Client: The target is an AAA family ATPase from Bacillota: MNRFSGKGLYILDEPEAALSPTRQLAMLSRIHELVQKDSQFIIATHSPIIMSYPNSTIYEINNGFNKVKYENTEHYQIMKGFMNNTEKMLNIIMGP

The starting nanobody, numbered sequentially, is: QVQLAESGGGLVQPGGSLRLSCSASGGTFDIVEMGWYRQAPGKQRELVASIQSVGLGITNYADSVKGRFTISRDNVEKRVYLEMNNLKPEDTAVYYCNAFGLLGEYWGQGTQVTVSS

In silico complex, binder last:
């Protein structure tokens, strides 16, 4: 009997769908605990929260697979810009 | 496969108290949140209370039960409790244990709570 239940390879397809930010943070915490117990994860995601997991390798799909750092992902860049300058960003996209 | 077992339901008079318990067994390693939903006849199932098993430990309560119900969990076992105080007839419903995990969402069979004089 295996004493380390939950060890394995997890393939998750947009696990953050329809989840609150706090639930997404709880997911990261559980993912981290499982990774520390030698589990491995392959995740398709659009969530800047999920993408932020330290030491993850991130690939963006645009004309092929492109390895990128978290800070250089489209999701990070757009969300950071939007949250830092919400009114300005809204004026640009909804202007005349 | 995660299996959820509820206990503690029953018949109680208005103003009374009940304590529900739910235990999770099977492949429970991916659970991130557990809680309670309820469904009265002819109504949609609604959240009563939830508690995160990891992370910030956030709890949530339906407005209708705030101040009367308290959710808690056992850190060692995948178990949650719902303390229900000052019960009202409108709390009458089947109460379902719920667990949300990385691999899916799981439901118990439900336990009947009836508040009647």
């Amino acid at each position: 009997m295996n004493r380390f239940s939950g060890k394995g390879l997890y393939i998750l397809d947009e696990p953050e769908a329809a989840l609150s930010p706090t639930r997404q943070l709880a997911m990261l915490s559980r993912i981290h605990e499982l990774v520390q117990k030698d589990s491995q994860f392959i995740i398709a995601t659009h969530s800047p929260i999920i993408m932020s997991y330290p030491n993850s390798t991130i690939y963006e799909i645009n004309n092929g697979f492109n390895k990128v750092k978290y800070e250089n992902t489209e999701h990070y860049q757009i969300m950071k810009g939007f949250m830092n300058n919400t009114e300005k960003m809204l004026n640009i996209i909804m202007g005349p | 496969q995660v299996q959820l077992a509820e206990s503690g339901g029953g018949l109680v008079q208005p103003g009374g108290s009940l304590r529900l318990s739910c235990s999770a067994s099977g492949g429970t390693f991916d659970i991130v949140e557990m809680g309670w939903y309820r469904q009265a006849p002819g109504k949609q199932r609604e959240l009563v209370a939830s508690i995160q098993s990891v992370g910030l430990g956030i709890t949530n309560y339906a407005d209708s039960v705030k101040g009367r119900f308290t959710i808690s969990r056992d850190n060692v076992e995948k178990r949650v409790y719902l303390e229900m105080n000052n019960l009202k007839p409108e709390d009458t419903a089947v109460y379902y244990c719920n667990a949300f995990g990385l691999l899916g969402e799981y439901w118990g069979q439900g336990t009947q709570v009836t508040v009647s004089s």

Consultant: All the structures and binding changes here come from computation, not measurement.

Client: What does L103F do?

Consultant: It is predicted to stabilize the complex. In the binder's CDR3, Leu103 rests against target Tyr10, while Phe103 also reaches Leu12. The broader ring probably covers these hydrophobic strand residues better. The mutation carries forward.

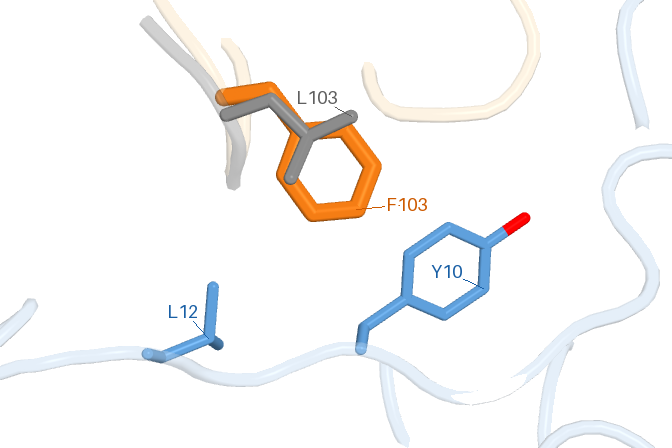
L103F beside target Tyr10 and Leu12, with the old side chain gray, the new one orange and target residues blue. Each close-up shows one of several predicted models, with close polar atoms joined by dashes; only those that persist from model to model count as bonds in the text.

Client: What about V54L+L102F?

Consultant: The pair is predicted to destabilize the complex greatly, so it is dropped. Val54 in CDR2 lies against target Ala26, Ser29 and Arg30, and Leu102 in CDR3 against target Met27, Arg30, Ile31 and Phe41. Either larger side chain could cause crowding, but no reliable binding arrangement emerges to show which.

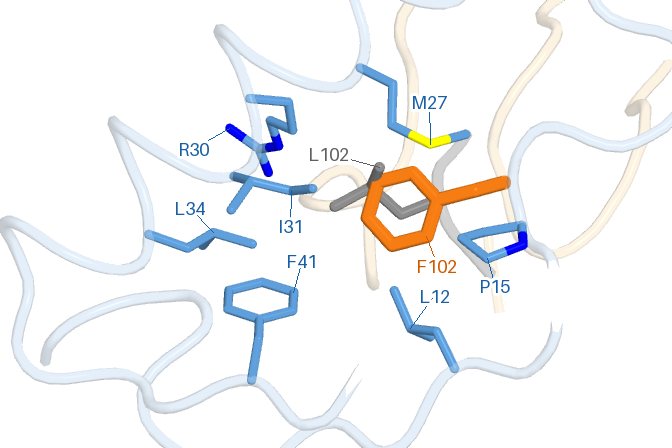
L102F near target Met27, Arg30, Ile31 and Phe41.

Client: And G27R+L102M?

Consultant: This candidate is predicted to destabilize the complex and is set aside. Gly27 in CDR1 grazes target Arg3, and arginine finds no lasting partner. Met102 keeps target Met27, Arg30 and Phe41 but loses Ile31. That thinner packing may matter, though neither mutation is isolated.

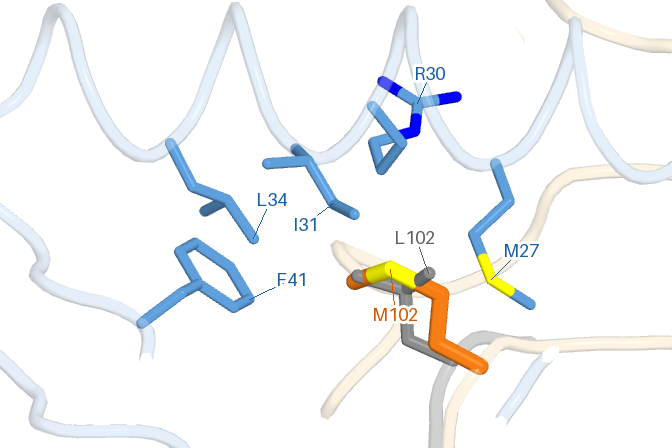
L102M among target Met27, Arg30, Ile31, Leu34 and Phe41.

Client: How does Q52N+V54L+L102F fare?

Consultant: It is predicted to destabilize the complex severely, with no dependable placement, and is not kept. Gln52 in CDR2 hydrogen-bonds to the backbone of target Thr22, and asparagine may be too short for that. However, the other two mutations fare badly without it.

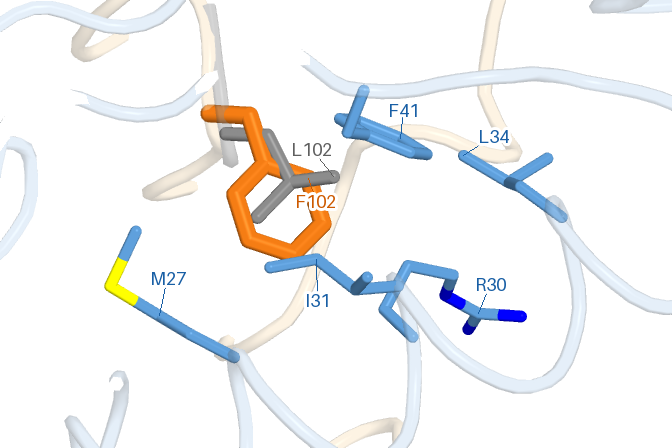
L102F laid onto the earlier design's pose, near target Met27, Arg30 and Phe41.

Client: What happens with F29D+F100I+L102F?

Consultant: Together they are predicted to stabilize the complex, and all three carry forward. Phe102 keeps leucine's partners and adds target Tyr10, Leu12 and Leu34, spanning helix and strand. In CDR1, Asp29 only brushes the target, giving up phenylalanine's packing on Gly6, Tyr10 and Leu34. In CDR3, Ile100 keeps target Arg23 but loses Leu19.

The wider reach of Phe102 plausibly outweighs these losses, although the credit is shared. Since Phe102 can be accommodated here, V54L becomes the likelier culprit in the earlier combinations.

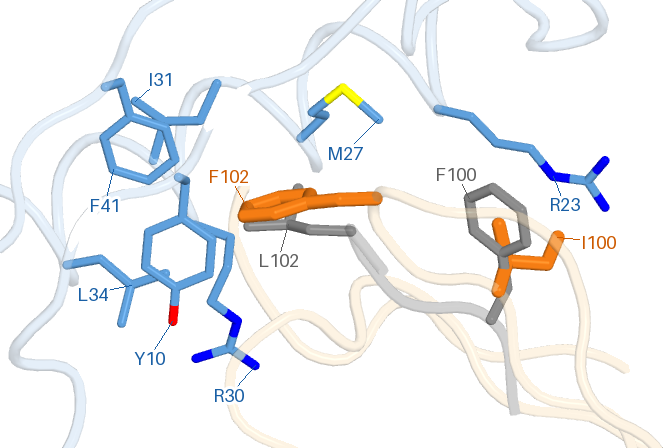
L102F and F100I with target Tyr10, Arg23, Met27, Leu34 and Phe41.

Client: What about V54N+L56V+F102E?

Consultant: These are predicted to destabilize the complex sharply and are discarded. Binder Leu56 in CDR2 has no consistent contact to lose, but the other mutations replace well-packed hydrophobic side chains with polar ones. Burying a charge at binder position 102 is probably costly, though the model yields no trustworthy structure to confirm it.

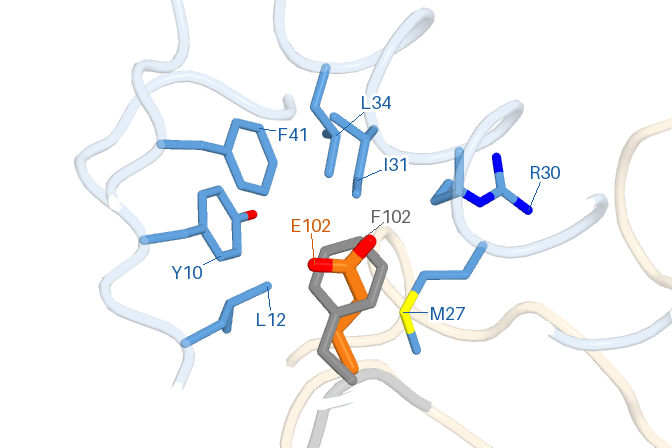
F102E laid onto the earlier design's pose, near target Tyr10, Leu12, Met27 and Phe41.

Client: And I100V+F103M?

Consultant: Predicted stability is essentially unchanged, so the best design so far stands. Binder Val100 meets target Arg23 just as isoleucine does. Binder Phe103, which now rests on target Leu12, gives way to a methionine on Tyr10. Both sites seem to tolerate some hydrophobic substitutions.

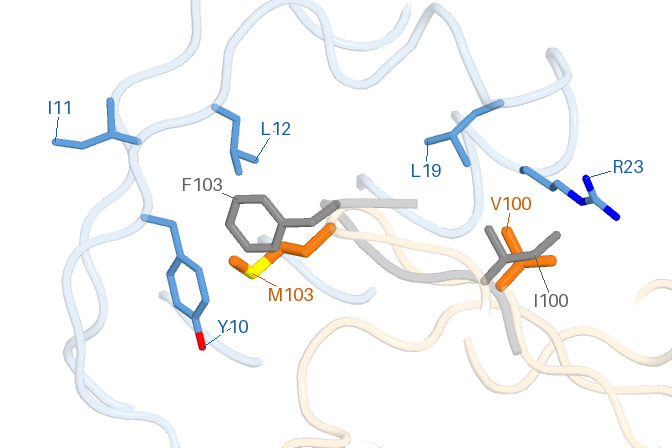
F103M and I100V near target Tyr10, Leu12 and Arg23.

Client: What does D29N+V32M give?

Consultant: A candidate predicted to destabilize the complex heavily, which is not adopted. Binder Asp29 loses its charge near target Arg30. Val32 in CDR1, nestled against target Ala26, Met27 and Arg30, becomes longer and may no longer fit. With the binder's position uncertain, both explanations are tentative.

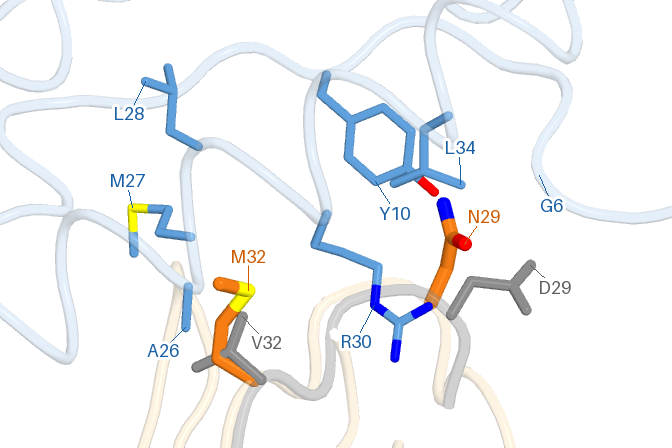
V32M and D29N laid onto the earlier design's pose, near target Tyr10, Ala26, Met27 and Arg30.

Client: How about I31R+V54Y+L56D?

Consultant: This set, too, is predicted to destabilize the complex greatly and is left behind. Ile31 in CDR1 hydrogen-bonds through its backbone to target Arg30, so arginine could bring like charges together. Binder Tyr54 may be too bulky against the helix, and Asp56 adds charge where there is no steady contact. No credible arrangement separates these effects.

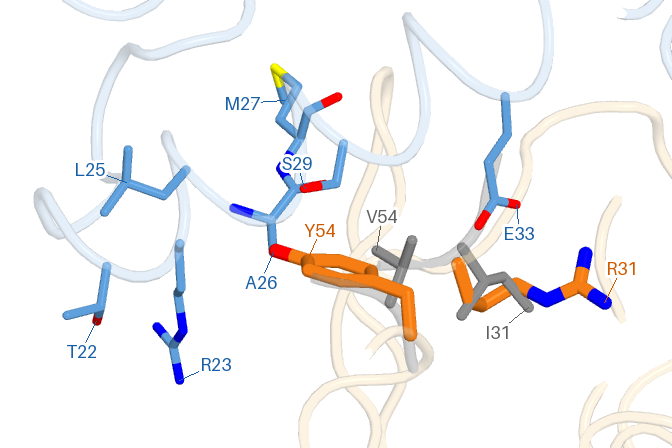
V54Y and I31R laid onto the earlier design's pose, near target Arg23, Ala26, Ser29 and Glu33.

Client: And V32T+Q52H+G55A?

Consultant: They are predicted to destabilize the complex markedly, and none is retained. On the binder, Thr32 puts a hydroxyl into a nonpolar contact, His52 may miss glutamine's hydrogen bond to target Thr22, and Ala55 could restrict CDR2 where glycine skims target Ser29. These are inferences, as the binder finds no convincing placement.

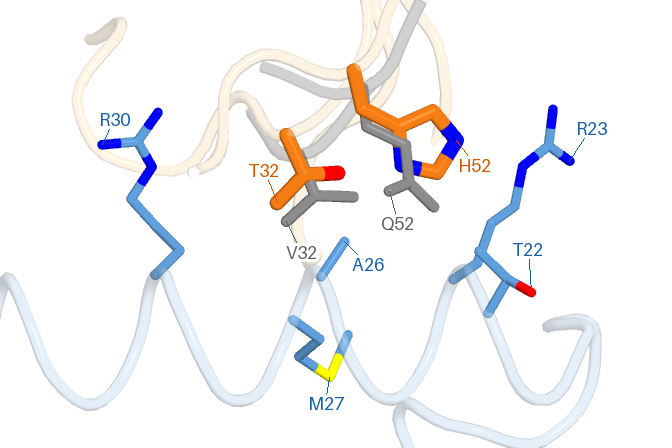
V32T and Q52H near target Thr22, Ala26, Met27 and Arg30.

Client: What is the outcome for Q52W+F102I?

Consultant: The pair is predicted to destabilize the complex strongly, so it is dropped. Binder Trp52 brings a large ring to glutamine's place by target Thr22 and Ala26, while Ile102 probably cannot span the patch that phenylalanine covers. The modelled structure is too uncertain to assign blame.

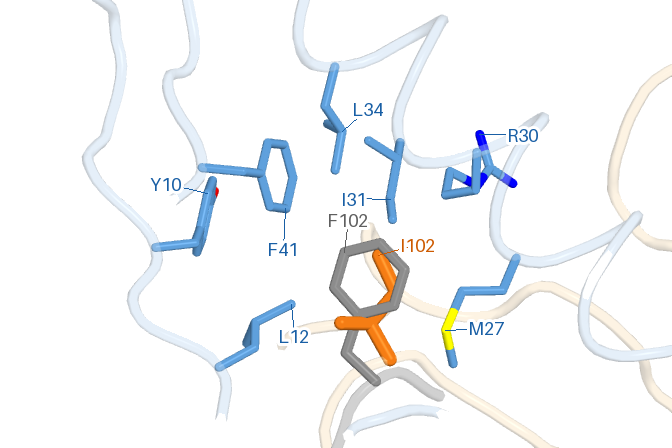
F102I among target Tyr10, Leu12, Met27, Leu34 and Phe41.

Client: What about S53G+G101T?

Consultant: This is predicted to stabilize the complex and becomes the best design so far. The mutated residues' contacts do not explain it: in CDR2, Gly53 loses serine's faint touch on target Arg30, and in CDR3, Thr101 grazes target Met27 as glycine does.

The loops may settle differently. Binder Asp29 now packs against target Leu34, and binder Gln52 leaves target Ala26 to lie against Thr22, trading its bond to that backbone for one to the side chain.

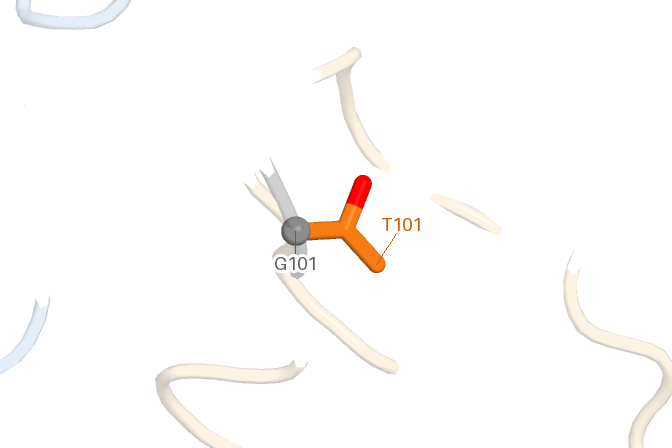
G101T, with no target residue close enough to be drawn.

Client: And D29F+I31M?

Consultant: That combination is predicted to destabilize the complex substantially and is not kept. Binder Asp29 now hydrogen-bonds to the backbone of target Gly6, which a phenyl ring cannot do. Binder Met31 could in principle keep the backbone bond to target Arg30, but no reliable structure shows it. Phe29 is tolerated in the starting design, so its surroundings or the accompanying mutation may matter.

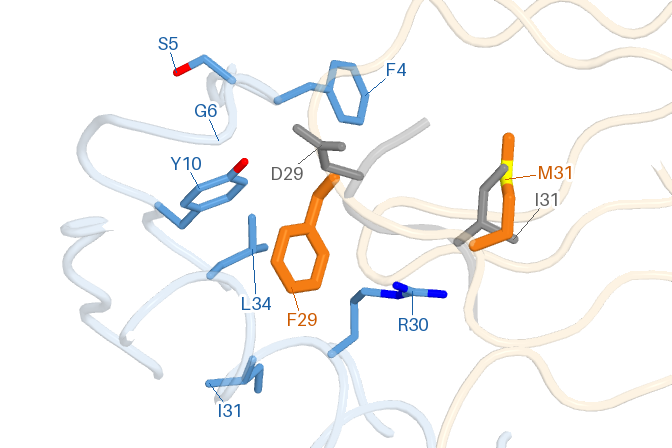
D29F and I31M laid onto the earlier design's pose, near target Gly6, Tyr10, Arg30 and Leu34.

Client: What does F102L do alone?

Consultant: The reversion is predicted to destabilize the complex, so binder Phe102 stays. Leucine holds target Leu12, Met27 and Phe41 but lets go of Tyr10, Arg30, Ile31 and Leu34. Binder Gln52 also loses target Thr22. This isolates the ring's contribution, which probably comes from filling the hydrophobic patch more completely.

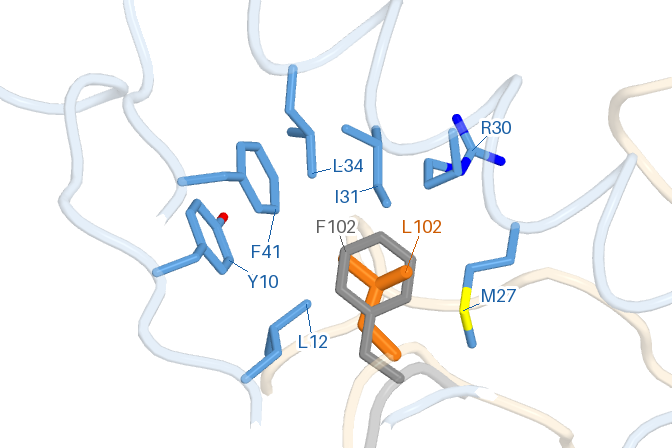
F102L among target Tyr10, Leu12, Met27, Arg30, Ile31, Leu34 and Phe41.

Client: And D29S+V54G+F102L?

Consultant: These are predicted to destabilize the complex far more than F102L alone, and are discarded. Binder Leu102 again covers less, and Gly54 only skims the helix that valine packs against. Binder Ser29 bonds through its backbone to target Arg30 but loses Gly6 and Leu34. New hydrogen bonds to target Arg23 and Glu33 apparently cannot make up for the lost packing.

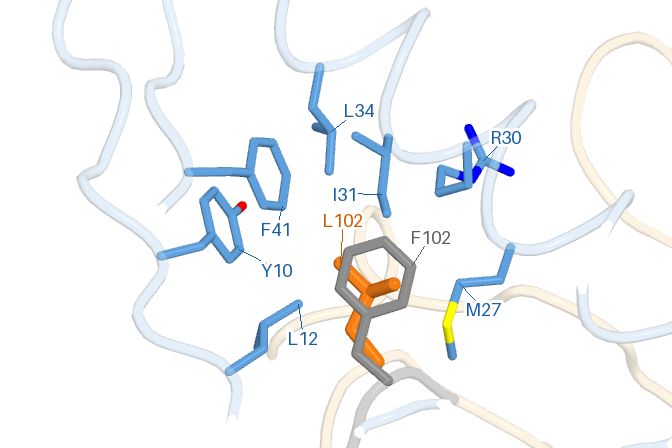
F102L near target Tyr10, Leu12, Met27 and Phe41.

Client: What about F103W?

Consultant: It is predicted to destabilize the complex, so phenylalanine remains. Binder Phe103 lies against target Tyr10 and Leu12, whereas tryptophan keeps only Leu12, and binder Gln52 loses target Thr22. The larger ring may fit awkwardly and shift the binder.

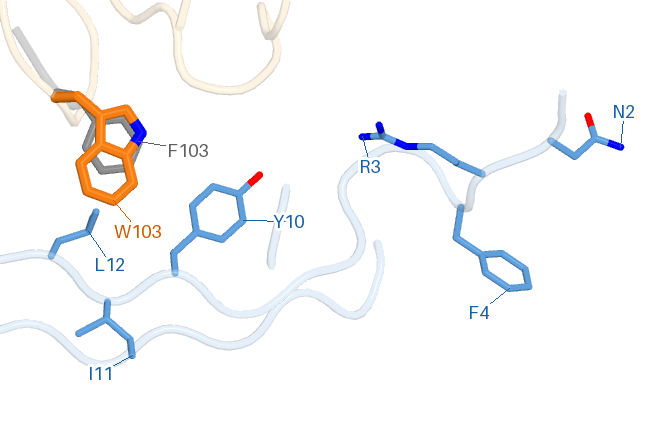
F103W near target Phe4, Tyr10, Ile11 and Leu12.

Client: Which design is best overall?

Consultant: The one carrying F29D+S53G+F100I+G101T+L102F+L103F. It is predicted to stabilize the complex greatly relative to the start, with moderate confidence in its interface. Its sequence is: QVQLAESGGGLVQPGGSLRLSCSASGGTDDIVEMGWYRQAPGKQRELVASIQGVGLGITNYADSVKGRFTISRDNVEKRVYLEMNNLKPEDTAVYYCNAITFFGEYWGQGTQVTVSS

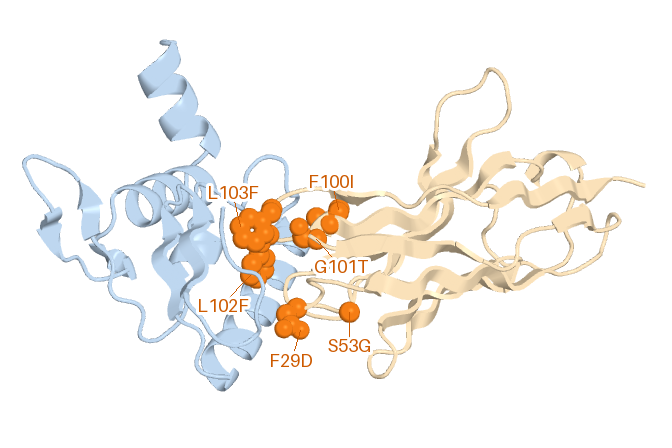
The final complex, with the target pale blue, the binder pale orange and side chains that differ from the start as orange spheres.

Client: What does this target want from a binder?

Consultant: The predictions favor hydrophobic side chains of well-matched size. The clearest case is binder Phe102, covering target Tyr10, Leu12, Met27, Arg30, Ile31, Leu34 and Phe41. Beside it, binder position 103 favors phenylalanine over leucine or tryptophan, with methionine apparently tolerated. Isoleucine or valine suits binder position 100, against target Arg23.

Along the helix, the favored designs keep compact valines at binder positions 32 and 54, around target Ala26. Polar contacts surround this packing: binder Gln52 with target Thr22, binder Glu33 in a salt bridge with target Arg23, binder Asp29 with the target Gly6 backbone, and the binder's Ile31 backbone with target Arg30. Binder Gly53 and Thr101 are favored as a pair.

The predictions argue against a smaller side chain at binder position 102. They also caution against charge there and against replacing binder Val32, Gln52 or Val54, although that evidence comes only from combined mutations.